A tryptophan sits one residue from the end of the target chain, its broad indole ring carried on a loop between a glycine and a tyrosine. The target is a LysM domain protein from Lactobacillales, possibly just one domain of it, and the binder is a 117-residue nanobody. Every structure and every change in binding described here is computed, with nothing measured at the bench.

Target sequence: MTPAATTQASTTTTATAATTSSSKEWIAQKESGGSYTATNGQLIGRYQLSASYLNGDYSAANQEKVADQYVTSRYGSWDAAKSFWLSNGWY

Starting nanobody: QVQLVESGGGLVQPGGSLRLSCAASRSISGFFIVGWYRQAPGKERESVASHRISGRTYYADSVKGRFTISRDNAKNTVYLQMNSLKPEDTAVYYCTTVEDNMSPPSWGQGTQVTVSS

Backbone model:
């Protein structure tokens, strides 16, 4: 898993790349195949969150932020979210 | 607030079939998840099958190929067709729904399925 240290990074803030866990990426692959543009009804993007959670901001950065918030608030961690997904088929 | 009422449980011999129904008190066509869980005595409640709003289905490994979840949105009803039943399938089966990602699950009261000769 490569840190987001590419030349396309437009901010120099400390390492948002550190927020990507293997469990987070696993869920992204299961939910959307990793696509920020996947849609299924009201479910939008890489993490398949309701459009209302994204509040009109469908950018990749917002998808990442809102997914972290959702998982932290509901499960406490991405590892816990993955465990739930494996046992339930959704998160 | 949705109310869920399961029916169709009963006593059946191994190898038999049952079809469970779950009647919802209002439309479930836009719900994030509709599904079935079960709980055997002394065990934790486990997911059996679910149907996402996207159309994706999930089945526990122990029931794949034998159980089929379906829904009839016009009747606000979720079904679980259970074929090739085994004694290990003995449990109370609960219908569940999750209206959106932020909602807690709603649960029915459960229906007993007993697989025994």
């Amino acid at each position: 898993m490569t840190p987001a240290a590419t030349t396309q990074a437009s901010t120099t803030t400390t390492a948002t790349a550190a927020t990507t866990s293997s469990s987070k990426e696993w869920i992204a692959q299961k939910e959307s195949g990793g696509s920020y543009t996947a849609t299924n009804g009201q479910l939008i993007g890489r993490y398949q969150l309701s459009a209302s959670y994204l509040n009109g901001d469908y950018s990749a950065a917002n998808q990442e932020k809102v997914a972290d918030q959702y998982v932290t608030s509901r499960y406490g961690s991405w590892d816990a979210a993955k465990s739930f997904w494996l046992s339930n088929g959704w998160y | 607030q949705v109310q869920l009422v399961e029916s169709g449980g009963g006593l059946v011999q191994p190898g038999g079939s049952l079809r469970l129904s779950c009647a919802a008190s209002r439309s479930i066509s836009g719900f994030f998840i509709v599904g079935w869980y079960r709980q055997a005595p002394g065990k934790e409640r486990e997911s059996v099958a679910s149907h996402r709003i996207s159309g994706r289905t999930y089945y526990a490994d122990s029931v794949k190929g034998r159980f089929t979840i379906s829904r009839d949105n016009a009747k606000n009803t979720v079904y679980l067709q259970m074929n090739s039943l085994k004694p290990e399938d003995t449990a109370v089966y609960y219908c569940t729904t999750v209206e959106d990602n932020m909602s807690p699950p709603s649960w029915g009261q459960g229906t007993q399925v007993t697989v025994s000769s």

Each variant is made from the parent sequence, meaning the best design so far, and swaps are always in the nanobody. The starting design cannot be placed on the target with confidence, so at the outset there are no contacts to compare.

The first variant, I33→Q in CDR1, ranks lower than the parent sequence. A branched hydrocarbon gives way to a longer, polar amide, but neither design has a reliable pose, so contacts cannot explain the drop.

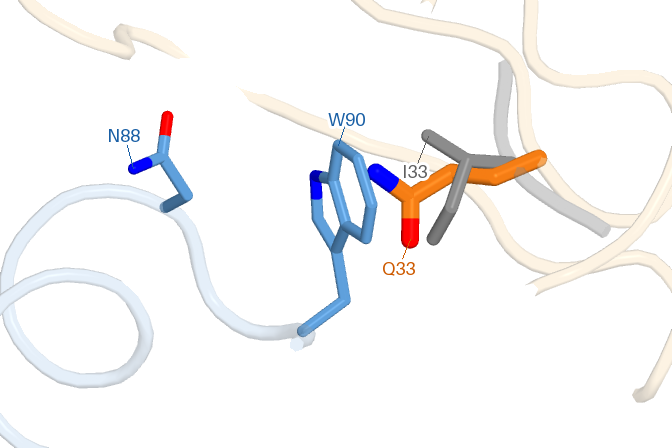
I33→Q near target N88 and W90, with the old side chain in gray, the new one in orange and target residues in blue. Dashes in these pictures mark polar contacts in a single prediction; the discussion ignores those that don't recur across predictions.

In CDR2, R52→Y is predicted to weaken binding. The swap trades a flexible, positively charged side chain for a neutral ring. The charge may matter, though the complex is too uncertain to identify a partner for it.

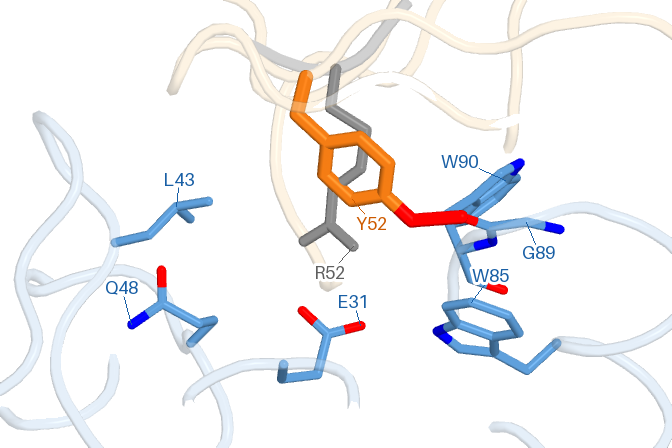
R52→Y with target residues including E31, L43 and W90.

The CDR3 pair V98→E and S103→D underperforms in silico. It adds negative charge at both positions without settling the nanobody on the target, and either swap could be responsible.

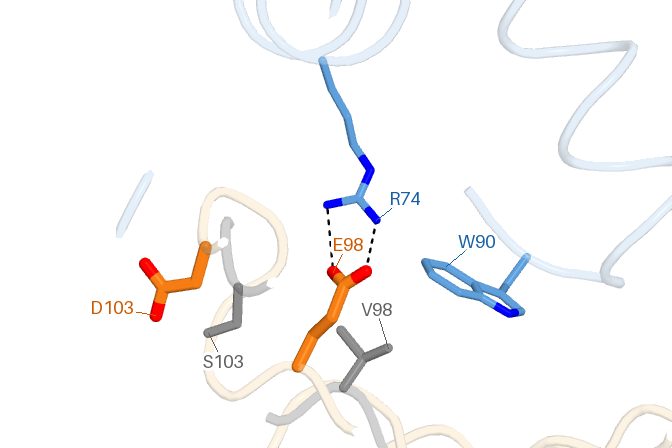
V98→E and S103→D beside target R74 and W90.

With I53→V in CDR2, predicted binding is about the same. A pose does emerge, with the smaller valine resting against target L43, but this hydrophobic contact brings no clear advantage and the swap is not kept.

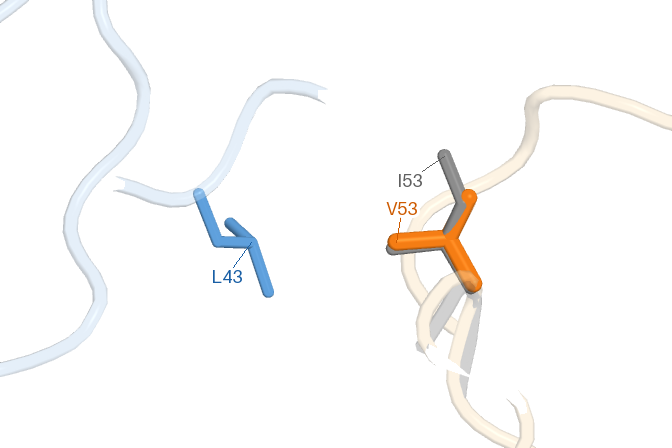
I53→V next to target L43.

Combining I33→N in CDR1 with M102→W in CDR3 leaves the ranking essentially level. In this variant's model, the asparagine lies against target W90, while the new tryptophan meets target Y53, Q69 and Y70. An indole is a plausible partner for tyrosines, but the swaps could be individually neutral or could cancel out. The parent sequence stays.

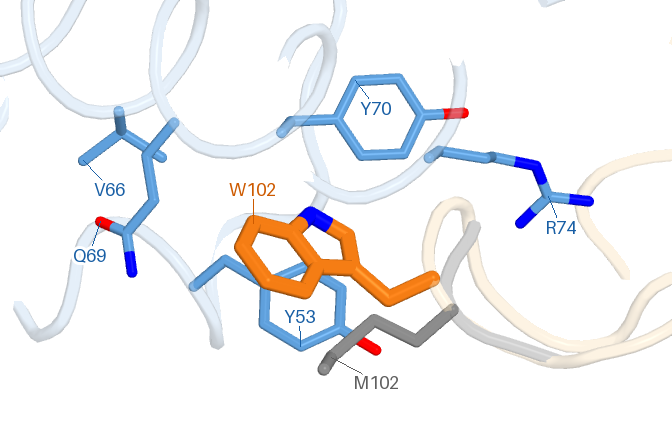
M102→W among target residues including Y53, Q69 and Y70.

S54→R in CDR2 makes little difference to predicted binding. With a long cationic side chain in place of the small serine, the nanobody's position remains unresolved, and the swap is set aside.

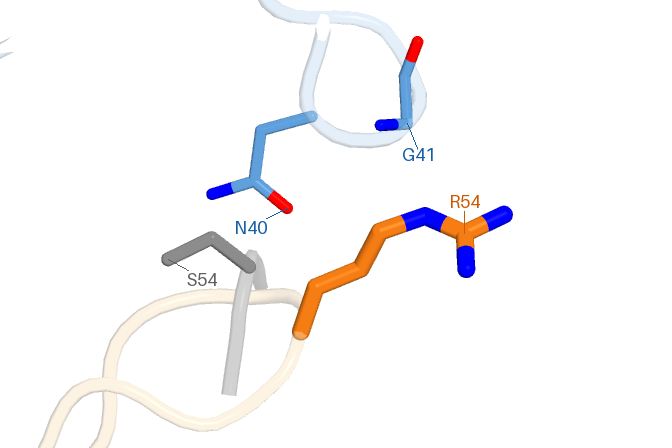
S54→R near target N40 and G41.

A variant carrying S50→Y and Y58→H, both in CDR2, ranks lower. One position gains a bulky ring and the other gets a smaller, more polar one. Without a dependable pose, the cause remains open.

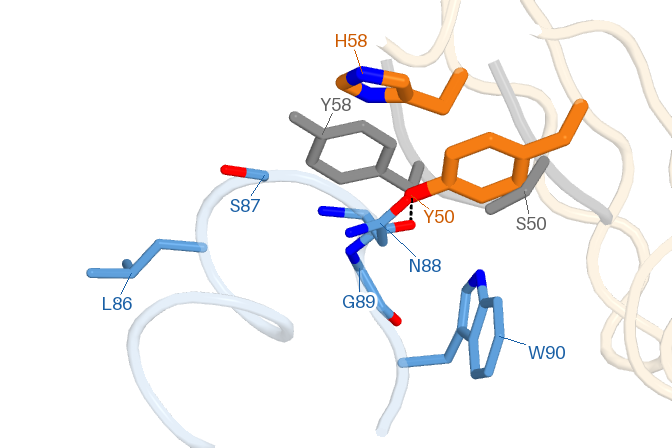
S50→Y and Y58→H alongside the target stretch from L86 to W90.

S54→E in CDR2 together with P105→E in CDR3 outperforms the starting design in silico and becomes the parent sequence. The nanobody now adopts a defined pose, in which its E54 sits against target N40 and L43 and its E105 just grazes target R74 and W90. A glutamate near that arginine might offer some electrostatic attraction, but no salt bridge appears between them. Neither swap is tested alone, so they share the credit.

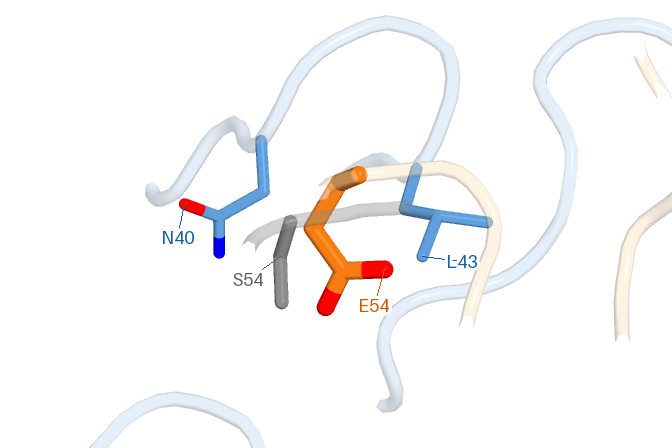
S54→E with target N40 and L43.

Predicted binding is far weaker with R52→I and Y58→L in CDR2. In the parent sequence, binder R52 forms a salt bridge with target E31 and leans on target L43. Binder Y58 hydrogen-bonds to the backbone of target S87 and lies along the target's S87, N88 and G89. Aliphatic side chains can supply neither polar interaction, which may be why the variant no longer has a trustworthy pose.

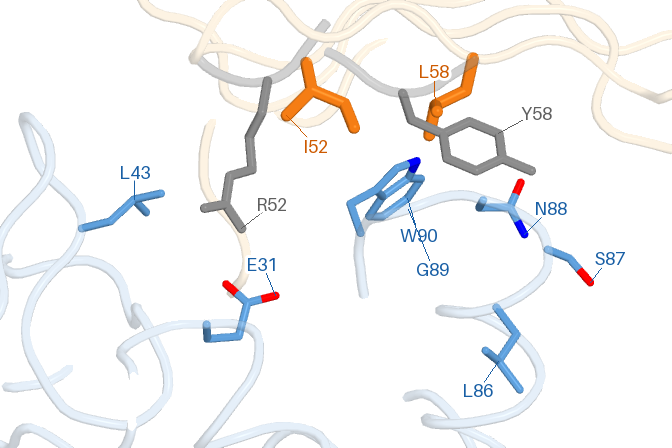
R52→I and Y58→L with target residues including E31, L43, S87 and N88.

Pairing F32→Y in CDR1 with R52→S in CDR2 ranks far lower, and the pose again becomes uncertain. Binder F32 had been nestled against target L43 and W90, where an added hydroxyl may be unwelcome, and serine has neither the reach nor the charge to bridge to target E31. Losing the arginine is a common thread with the previous variant, though neither pair isolates it.

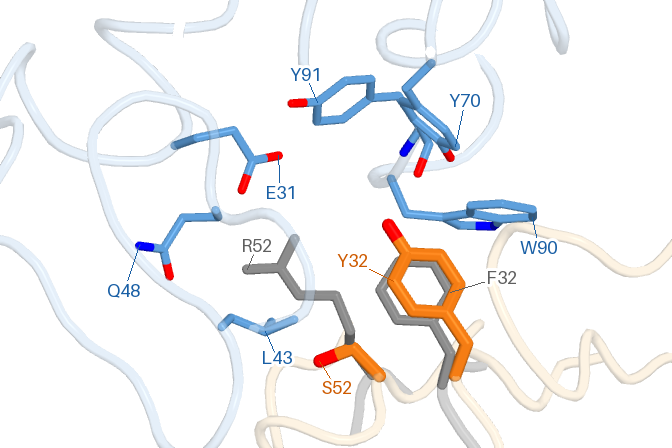
F32→Y and R52→S, laid onto the earlier design's pose, with target residues including E31, L43 and W90.

Back in CDR1, I33→V is predicted to strengthen binding and is carried forward. Valine touches target W90 just as isoleucine did, and the contact changes appear in CDR2. Binder R52 leaves target L43 and hydrogen-bonds to the backbone of target G89, while binder R56 gains a hydrogen bond to the backbone of target K30. A slightly smaller hydrophobe may let the nanobody seat better. That would fit the earlier results at this position, where polar glutamine ranked lower and asparagine, as part of a pair, brought no gain.

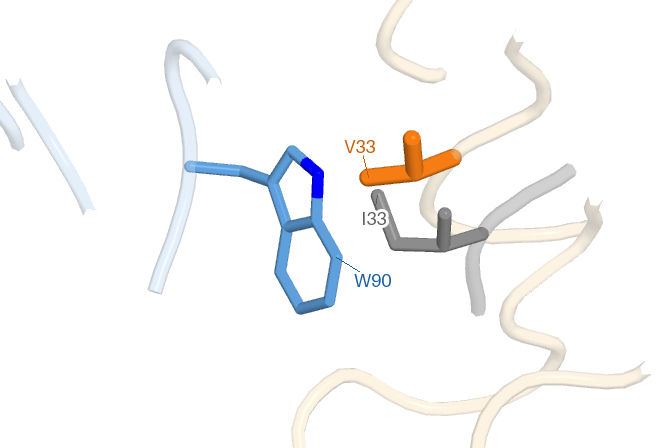
I33→V beside target W90.

The CDR2 swap I53→F underperforms the new parent sequence in silico. Phenylalanine keeps the contact with target L43 and also reaches target N40, but the hydrogen bonds from binder R52 and R56 to the backbone of target G89 and K30 disappear. Since the smaller valine was tolerated here earlier, the ring's bulk may be nudging the loop out of place.

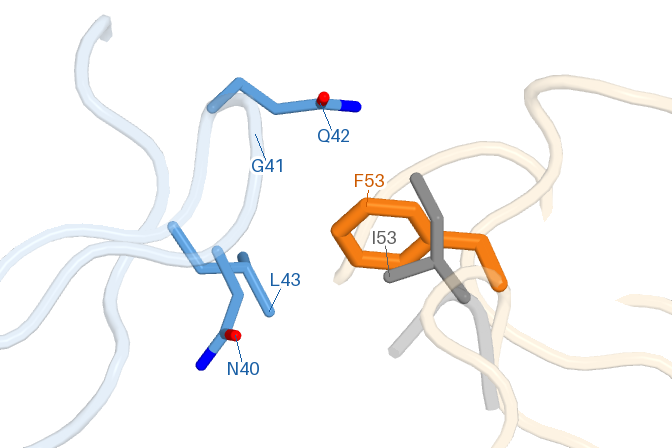
I53→F with target N40, G41, Q42 and L43.

P104→V in CDR3 ranks lower. The proline only brushes target R74, and valine makes no lasting contact at all. Elsewhere, binder R52 loses its hydrogen bond to target G89. Proline restricts the backbone, so its value may lie in shaping the loop more than in touching the target.

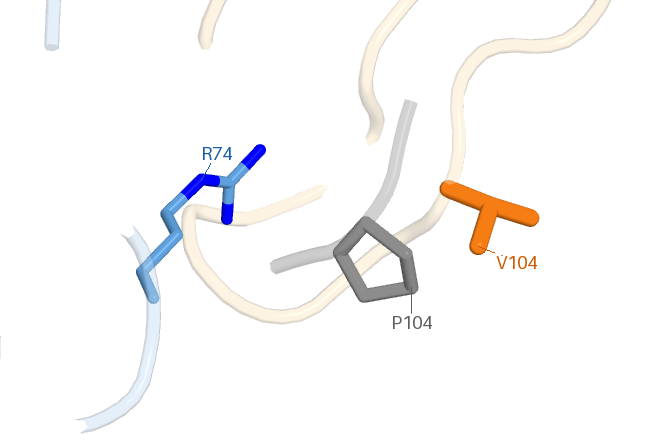
P104→V near target R74.

With F32→S in CDR1, predicted binding is weaker. The phenyl ring had covered target L43 and W90, whereas serine holds on to neither. This time position 32 changes alone, which supports the idea that this hydrophobic patch needs a large nonpolar partner.

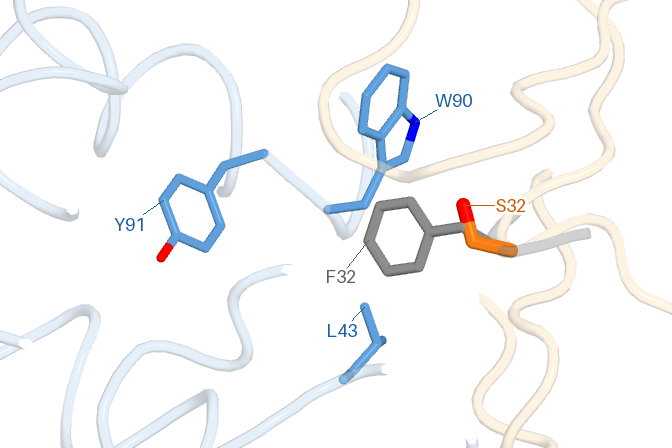
F32→S with target L43, W90 and Y91.

R52→K in CDR2 is predicted to weaken binding. Lysine preserves the salt bridge with target E31 and touches target W90, while the hydrogen bond to the backbone of target G89 passes to binder R56. Farther away, binder N101 loses its hydrogen bond to the backbone of target S50. Charge alone seems insufficient, perhaps because arginine's flat guanidinium group offers a hydrogen-bonding geometry that lysine's amine cannot copy.

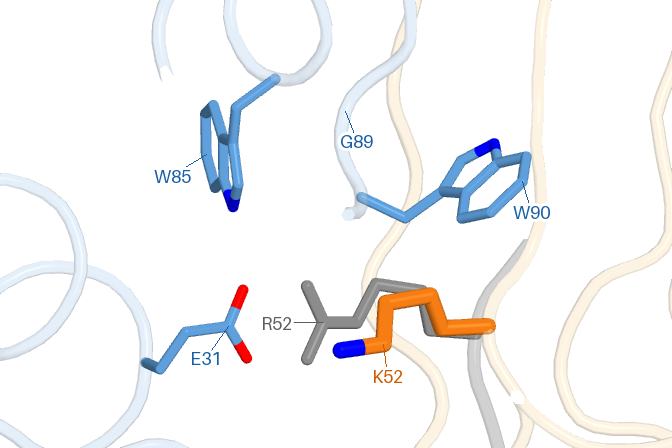
R52→K with target E31, W85, G89 and W90.

R52→Y, now made in the current parent sequence, ranks far lower. The arginine's links to target E31 and G89 give way to a complex that cannot be modelled with confidence. The direction matches the same swap in the starting design, and the milder penalty for lysine suggests that a long, positive side chain helps anchor the pose.

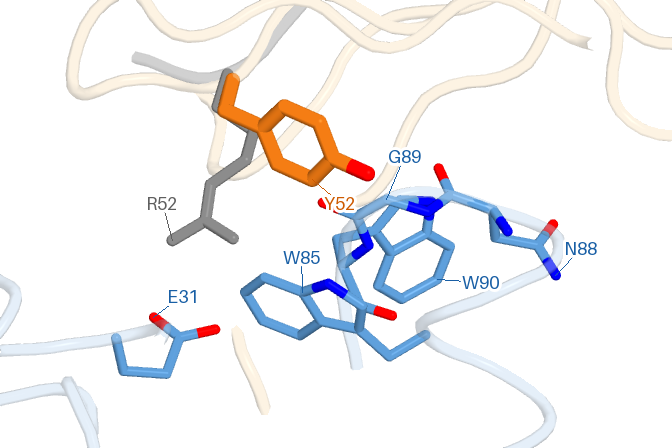
R52→Y, laid onto the earlier design's pose, with target residues including E31, G89 and W90.

In CDR3, N101→Q gives stronger predicted binding and joins the parent sequence. Asparagine had hydrogen-bonded to the backbone of target S50 and used its own backbone to bond with target Y70 and R74. Glutamine keeps the links to target S50 and R74 and adds one to the backbone of target Q48. It gives up the hydrogen bond to target Y70, but lies against that ring and target L49. The extra methylene appears to supply both reach and packing surface.

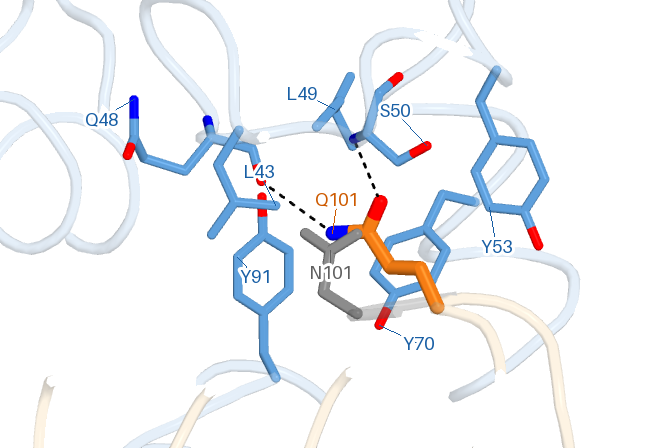
N101→Q among target residues including Q48, L49, S50 and Y70.

Q101→L with P104→R, both in CDR3, underperforms by a wide margin in silico. Leucine retains the packing against target L49 and Y70 and the backbone bond to target R74, but has no amide to engage target Q48 and S50. The new arginine finds no stable partner where proline had skimmed target R74. Binder M102 also slips off target Y70, while binder E54 picks up target L43. The lost hydrogen bonds are a likely cost, but replacing the proline was unfavorable by itself earlier, so both swaps may contribute.

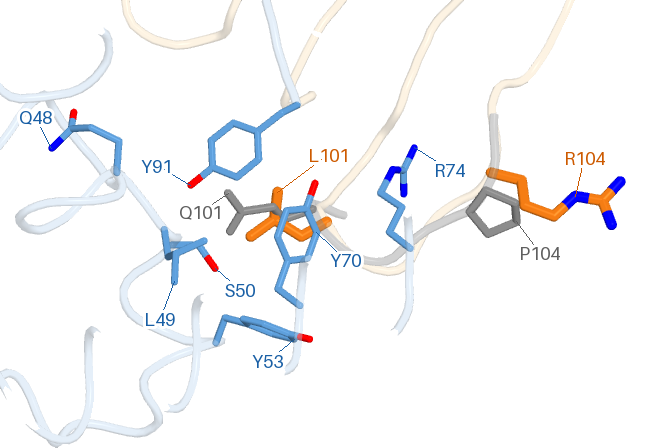
Q101→L and P104→R with target residues including Q48, S50, Y70 and R74.

The best design overall carries I33→V, S54→E, N101→Q and P105→E. It ranks far higher than the starting nanobody, and its interface is predicted with moderate confidence.

Final sequence: QVQLVESGGGLVQPGGSLRLSCAASRSISGFFVVGWYRQAPGKERESVASHRIEGRTYYADSVKGRFTISRDNAKNTVYLQMNSLKPEDTAVYYCTTVEDQMSPESWGQGTQVTVSS

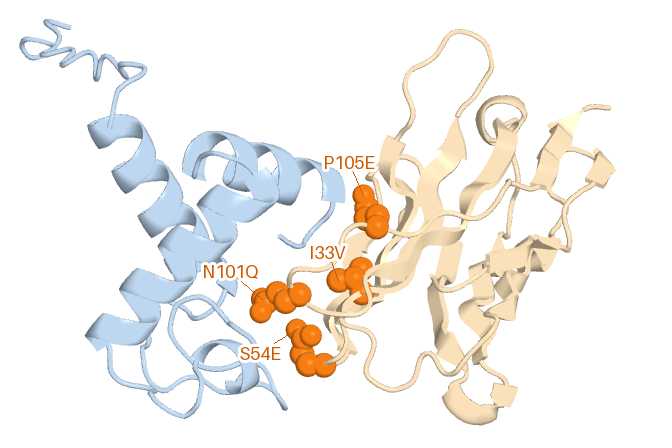
The whole final complex, with the target in pale blue, the binder in pale orange and side chains that differ from the start as orange spheres.

On this target, the predictions favor a nonpolar cover for W90 and L43. Binder F32 spans both, while V33, V98 and E105 also gather around the tryptophan. Position 32 does best with its phenyl ring and position 33 with a compact hydrophobe, and a lone polar swap at either lowers the ranking.

Opposite target E31, they favor arginine at binder position 52, backed by a further salt bridge from binder R56. The target loop from S87 to G89 is met with hydrogen bonds from binder Y37, S50, R56 and Y58, although no variant tests these residues singly. Glutamates at binder positions 54 and 105 are favored as a pair, with their separate contributions unknown.

In CDR3, the preference is for glutamine at 101, long enough to reach the backbone of target Q48 and S50, beside an M102 that rests on target Y53 and Y70. The predictions argue against replacing the binder's R52, even with lysine, against an aromatic ring's bulk at 53, and against removing the proline at 104, however little of the target it touches.